# A nanobody against a charged helical surface

A helical surface crowded with glutamate, aspartate and lysine is comfortable in water. A binder must compensate for the water it strips from these groups, with little exposed hydrocarbon to work with. That is the problem posed by this site on a coiled coil domain-containing protein from Gammaproteobacteria.

Target sequence: MDNKDAFEKKHEAKIEEMKAEIDRLKAKAKQSEAESEIKYEEKINELEALKDDAENKLEEVKKSSKDAWSDVSKGLESATESLSTALKSASQQFKK

Starting nanobody (VHH): EVQLVESGGGVVQPGGSLRLSCAASGFTSSNTSMYWYRQAAGIERELIARIGFFGGTDYVDSVKGRFTISRDNSENTMYLQMNSLRAEDTGLYYCAKPGLDPATGRVALIWGQGTLVTVSS

The two are predicted to dock like this:
Amino acid sequence: MDNKDAFEKKHEAKIEEMKAEIDRLKAKAKQSEAESEIKYEEKINELEALKDDAENKLEEVKKSSKDAWSDVSKGLESATESLSTALKSASQQFKK
Amino acid sequence: EVQLVESGGGVVQPGGSLRLSCAASGFTSSNTSMYWYRQAAGIERELIARIGFFGGTDYVDSVKGRFTISRDNSENTMYLQMNSLRAEDTGLYYCAKPGLDPATGRVALIWGQGTLVTVSS
Repeated sequence: MDNKDAFEKKHEAKIEEMKAEIDRLKAKAKQSEAESEIKYEEKINELEALKDDAENKLEEVKKSSKDAWSDVSKGLESATESLSTALKSASQQFKK
Repeated sequence: EVQLVESGGGVVQPGGSLRLSCAASGFTSSNTSMYWYRQAAGIERELIARIGFFGGTDYVDSVKGRFTISRDNSENTMYLQMNSLRAEDTGLYYCAKPGLDPATGRVALIWGQGTLVTVSS
């Protein structure tokens, strides 16, 4: 497994883990009072947008050549970190 | 790549019906809130209908009882059924969803190109 393959698999797995967490938060939000649904919906929409961005960045890395993938790797790292940070914030908000 | 493509617009007489479609690609439409907006000539786009990822719907008063927003998950497509159309319903109709503005990294709406609805006798 080369460095590009390892990078792709690492971030793909991380994104899949965070997708499962988004689904868990959706289930929690569905169980909440109707008044709370709007706030949770806004946060879920944000998480879905960040997930889509990370998935797009992963595709860019996958399509890039072995000589040029480092040029796009920072975008994927940044997108994954933004999603991770937003998930932590959402998890705290949904505890109530 | 996230894309939204509207279709189904056309010319219709007052009292008529149209069904608009918004084909989604690059995301799963049931995972996010989605919206219909309309824009009459010379004014800003107006939100007219919303469907949330829970399936809840909201409408502006001017279309309540006449328009129905819905989603078909098997087709990854959102619809707007428009009944009892009036001249005031004339305009460009856009579907939209929350996404990221790549320049700012903030949540902003992603838009389709729009489909024209003309209600005239």

All structures and outcomes here are computed rather than measured, with each effect judged by comparing predicted interfaces. Numbering runs sequentially along each chain and follows no antibody scheme. Every mutation is made in the incumbent, the best binder so far, and is carried forward only where stated.

## CDR2 and the surface around target Glu41

Changing glycine 52 to arginine, in the binding loop CDR2, leaves the modelled interface about as good as before. Glycine only grazes target Glu41, whereas arginine forms salt bridges with target Glu37 and Glu41. Binder Phe54, however, loses its packing against target Ala29 and Lys30, which may cancel the gain.

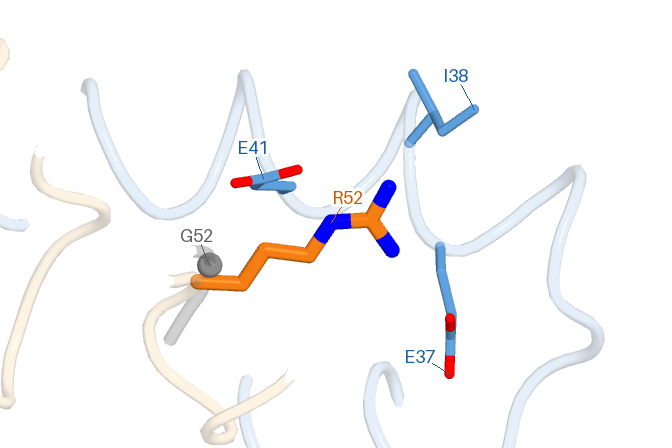
Glycine 52 to arginine, with the old residue in gray, the new side chain in orange and target Glu37, Ile38 and Glu41 in blue. Each close-up shows one of several predicted models, with close polar atoms joined by dashes; the text follows the consensus of the predictions, so the two can differ.

Mutating arginine 50 to leucine gives a far poorer predicted binder. Arginine pairs with target Glu41, a role that hydrocarbon cannot fill, and the model finds no reliable placement for this variant.

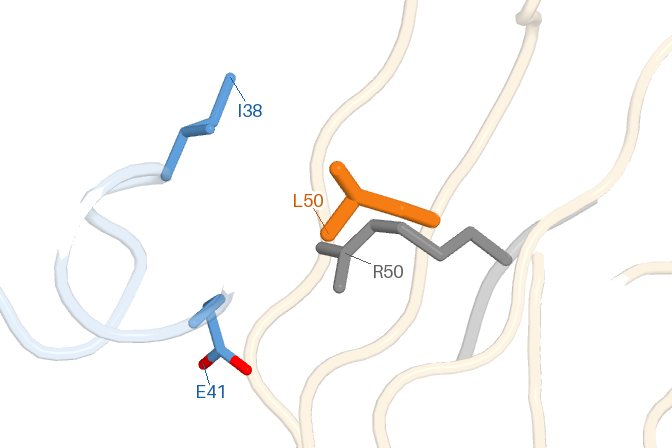
Arginine 50 to leucine, beside target Ile38 and Glu41.

With arginine 50 to tyrosine, the modelled interface deteriorates sharply, and the pose is again uncertain. Tyrosine offers bulk and a hydrogen bond donor but no charge, so the two replacements together suggest that the salt bridge matters.

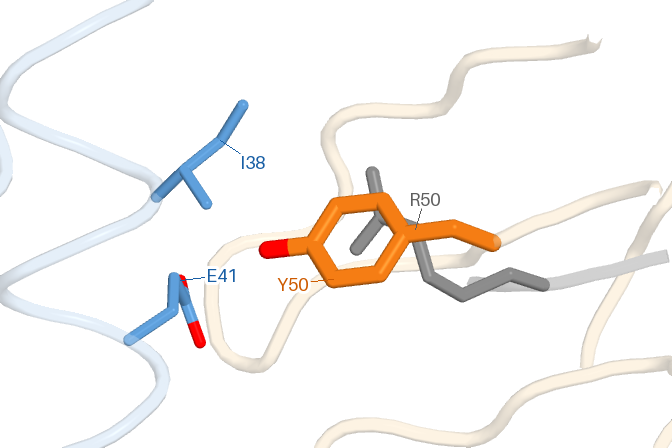
Arginine 50 to tyrosine, beside target Ile38 and Glu41.

The mutation phenylalanine 53 to leucine is predicted to strengthen binding, and this variant becomes the incumbent. Leucine gives up the ring's contact with target Lys26 but keeps the packing against target Glu41 and Ile44 and the backbone hydrogen bond to Glu41. Farther away, binder Val107 gains target Ala49 while binder Leu100 loses target Leu50. A smaller nonpolar group may sit more easily against the helix.

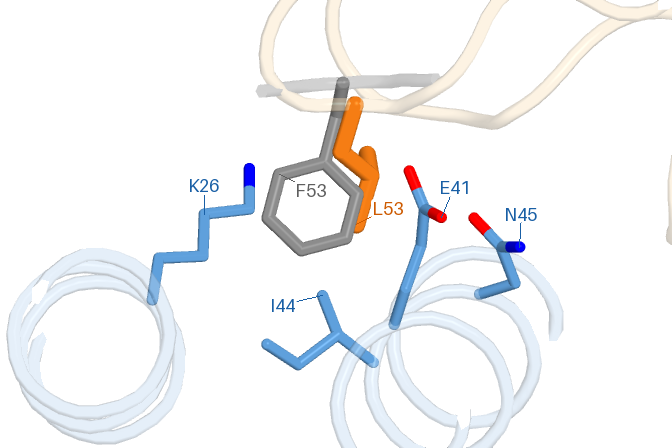
Phenylalanine 53 to leucine, among target Lys26, Glu41, Ile44 and Asn45.

Taking leucine 53 to arginine makes the nanobody much less likely to bind, by the model. No dependable pose emerges, but a long, charged side chain plausibly suits the spot by target Ile44 poorly, especially with target Lys26 nearby.

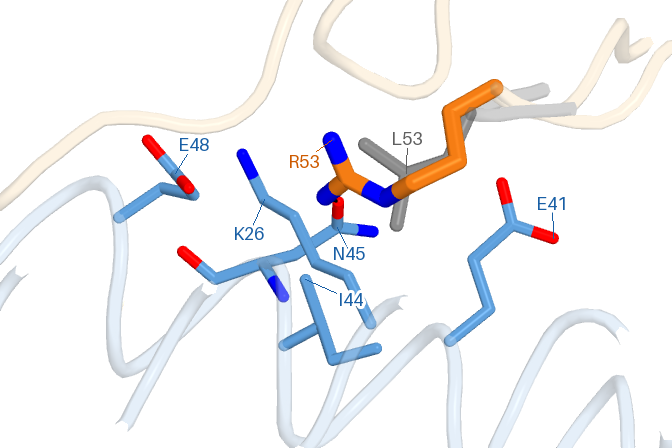
Leucine 53 to arginine, among target Lys26, Glu41, Ile44, Asn45 and Glu48.

Changing leucine 53 to lysine is predicted to weaken binding greatly, and leaves the placement unresolved. Despite the neighbouring target glutamates, this position appears to call for nonpolar packing over positive charge.

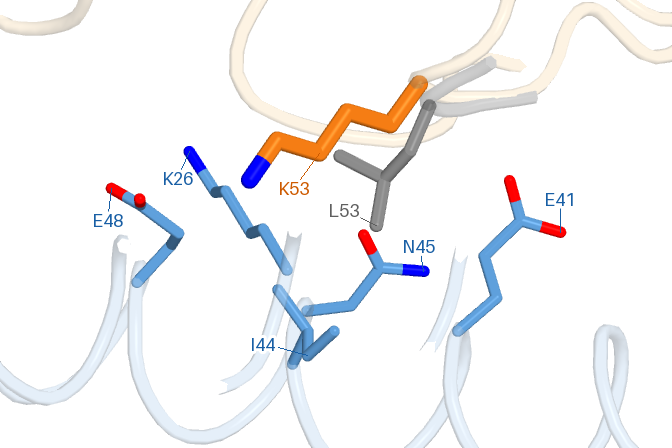
Leucine 53 to lysine, laid onto the earlier design's pose, with target Lys26, Glu41, Ile44, Asn45 and Glu48.

## CDR1 and the adjoining part of CDR2

The variant carrying serine 33 to lysine is a much poorer predicted binder. Serine hydrogen-bonds to target Glu41 and Asn45, and its backbone also bonds to Asn45. Lysine yields no trustworthy pose, and is probably too long for such a close approach.

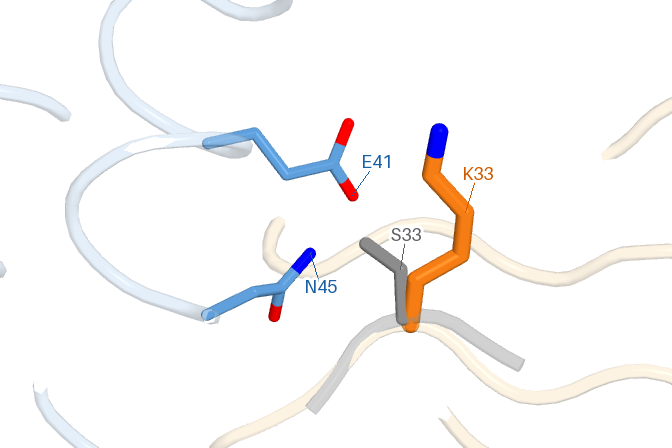
Serine 33 to lysine, facing target Glu41 and Asn45.

On changing tyrosine 35 to histidine, the modelled interface deteriorates. Tyrosine only brushes target Asn45, histidine makes no consistent contact, and binder Val107 loses target Ala49. These small differences explain little, though tyrosine may help support the loops.

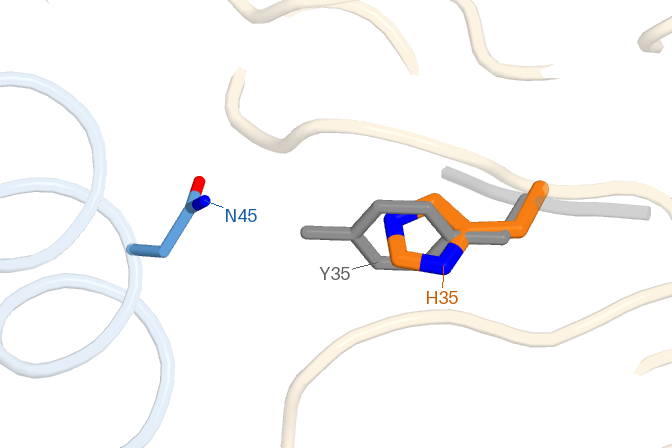
Tyrosine 35 to histidine, near target Asn45.

Back in CDR2, leucine 53 to proline makes no clear difference to predicted binding, so leucine stays. Proline still rests against target Glu41 and Ile44 but, lacking an amide hydrogen, loses the backbone hydrogen bond. Elsewhere, binder Leu100 gains packing while binder Phe54 and Val107 lose some. Compact nonpolar contact seems to matter more here than that bond.

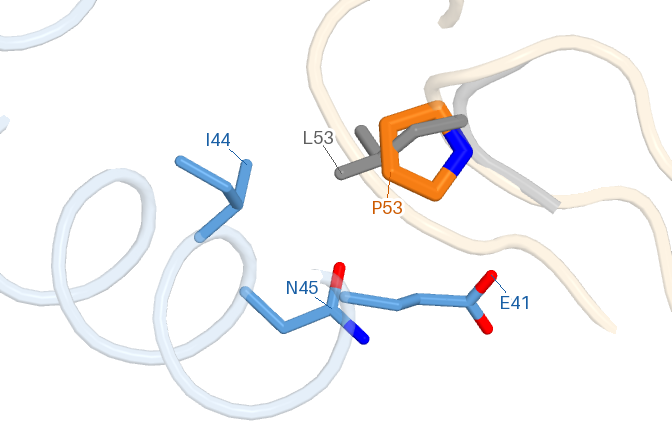
Leucine 53 to proline, beside target Glu41, Ile44 and Asn45.

With asparagine 31 to leucine, the modelled interface improves, giving a new incumbent. Asparagine hydrogen-bonds to target Lys26 and lies against target Glu48, whereas leucine hardly reaches Glu48. The benefit may come from the surrounding loop settling differently: binder Phe27 and Thr28 now meet target Glu59 and Glu55 respectively, and binder Ser30 hydrogen-bonds to target Glu48. Binder Thr32 meanwhile loses its bond to target Asn45.

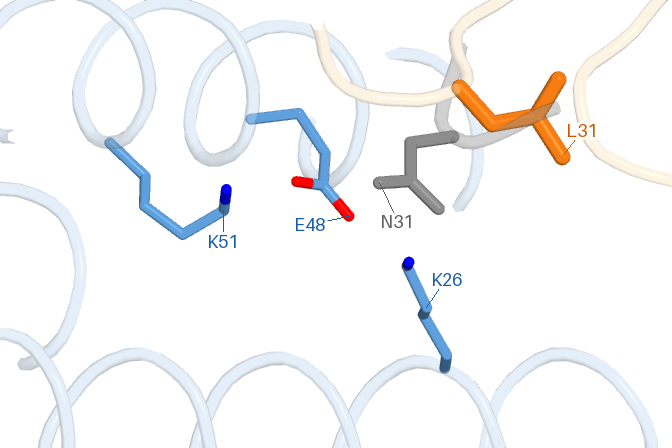
Asparagine 31 to leucine, near target Lys26, Glu48 and Lys51.

Mutating serine 33 to arginine is predicted to weaken binding severely. In place of serine's hydrogen bonds to target Glu41 and Asn45, there is no convincing docked arrangement. As with lysine, lack of room probably outweighs any attraction to the acidic surface.

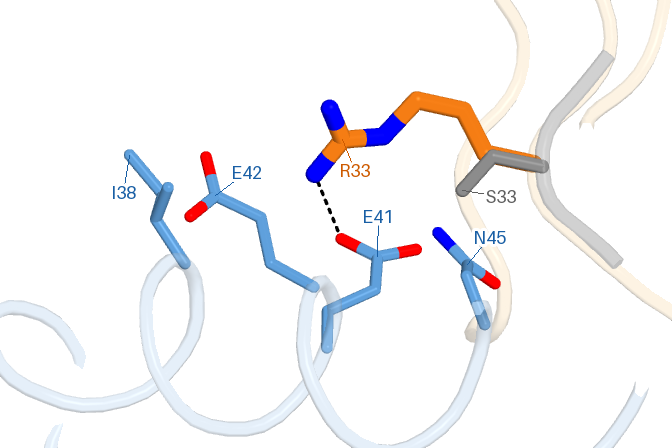
Serine 33 to arginine, with target Ile38, Glu41, Glu42 and Asn45.

## CDR3 and the outer edge of CDR2

Changing lysine 97 to alanine leaves the nanobody far less likely to bind, by the model. The salt bridge to target Asp52 disappears, and alanine makes no lasting contact. Binder Thr28 picks up hydrogen bonds to that aspartate, but binder Phe27 loses target Glu59, and binder Ser30 loses contacts with target Glu48 and Lys51. The cost may reflect this disturbance of CDR1 as much as the missing charge pair.

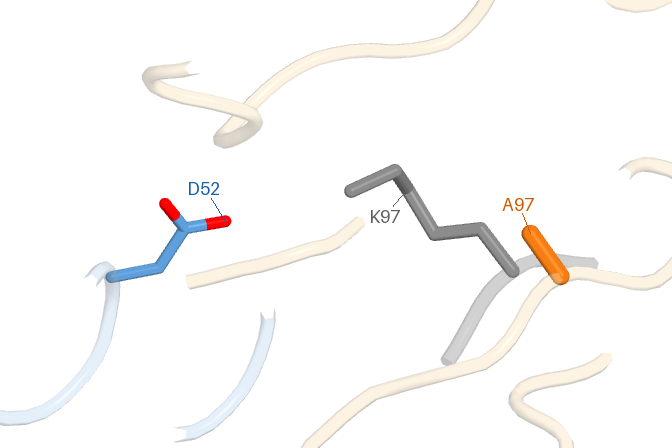
Lysine 97 to alanine, opposite target Asp52.

The mutation valine 107 to leucine produces a poorer predicted binder. Valine lies across target Glu46, Ala49 and Leu50, while leucine retains only Glu46. Binder Leu100 gains target Leu50 and binder Glu1 bonds to target Asn56, apparently without making up the loss. The shorter, branched valine seems the closer fit.

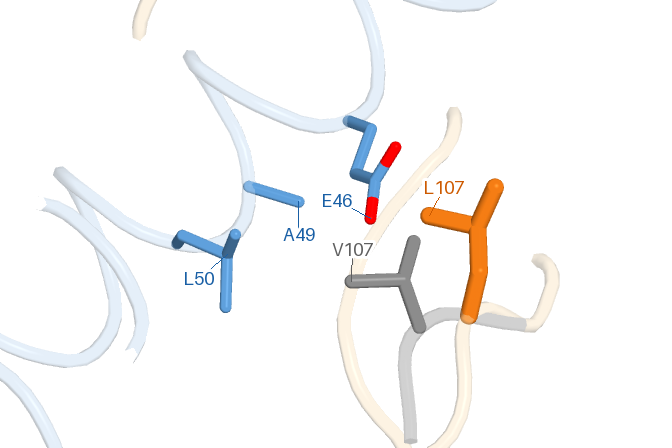
Valine 107 to leucine, with target Glu46, Ala49 and Leu50.

After the mutation glycine 99 to asparagine, the modelled interface deteriorates greatly. Both residues merely skim target Ala49, so direct contacts do not explain the result. Binder Ser30 loses its backbone hydrogen bond to target Asp52, while binder Phe27 gains target Asn56. Glycine may permit a loop shape that asparagine disturbs.

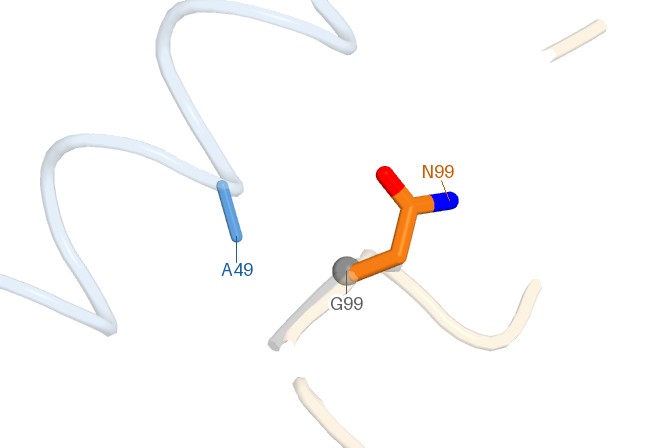
Glycine 99 to asparagine, near target Ala49.

In CDR2, phenylalanine 54 to histidine is predicted to weaken binding. Phenylalanine spans target Ala29, Lys30 and Glu37, but histidine holds only Lys30. Charged side chains have hydrocarbon stems, which the larger, less polar ring probably covers better.

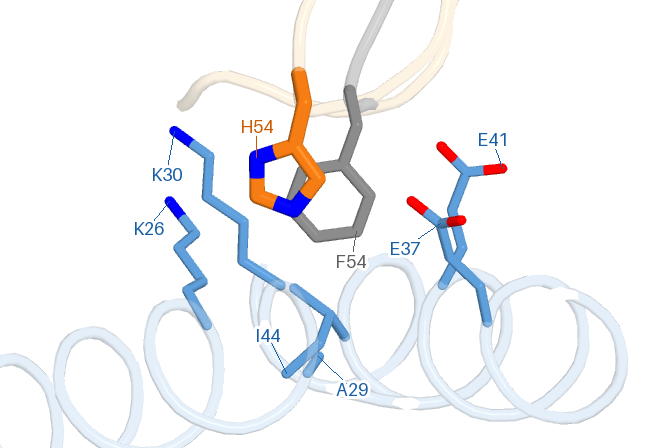
Phenylalanine 54 to histidine, with target residues including Ala29, Lys30 and Glu37.

In CDR3, leucine 100 to valine gives a better predicted binder, which becomes the incumbent. Leucine rests only against target Asp53, whereas valine also meets target Leu50, plausibly improving the nonpolar fit. Binder Phe54 gains a backbone hydrogen bond to target Glu41. Binder Lys97 loses its salt bridge to target Asp52, suggesting that the lysine's value extends beyond that pairing.

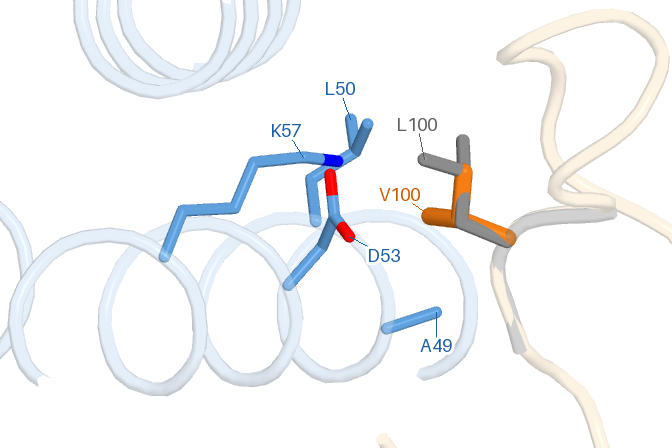
Leucine 100 to valine, among target Ala49, Leu50, Asp53 and Lys57.

## The whole interface

The best design overall combines phenylalanine 53 to leucine, asparagine 31 to leucine and leucine 100 to valine. It is a far better predicted binder than the start, although confidence in its modelled interface is only moderate.

Final sequence: EVQLVESGGGVVQPGGSLRLSCAASGFTSSLTSMYWYRQAAGIERELIARIGLFGGTDYVDSVKGRFTISRDNSENTMYLQMNSLRAEDTGLYYCAKPGVDPATGRVALIWGQGTLVTVSS

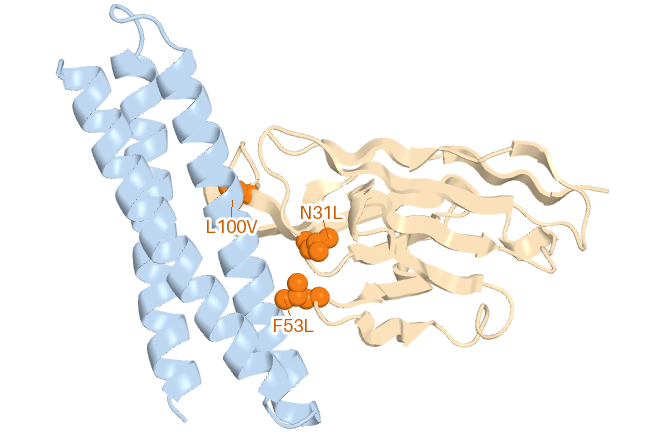
The final complex, with the target in pale blue, the binder in pale orange and side chains that differ from the start as orange spheres.

In the binder's CDR2, the predictions favor Arg50 paired with target Glu41, a compact nonpolar residue at 53 against target Ile44, and phenylalanine at 54 across target Ala29, Lys30 and Glu37. In CDR1, they favor a small, polar Ser33 against target Asn45. They also prefer leucine at 31, with binder Phe27, Thr28 and Ser30 engaging the target from Glu48 to Glu59. In CDR3, they favor valines at 100 and 107 around target Leu50, with binder Lys97 and Gly99 retained, as is Tyr35 in CDR1.

By the model, the binder changes to avoid are long, positive side chains at 33 or 53, loss of Arg50 or Lys97, added bulk at 99 or 107, and histidine in place of the rings at 35 or 54. Although the site is acidic, none of the added positive charges improves predicted binding. The predictions instead favor keeping the existing charges and fitting modestly sized side chains closely against the helices.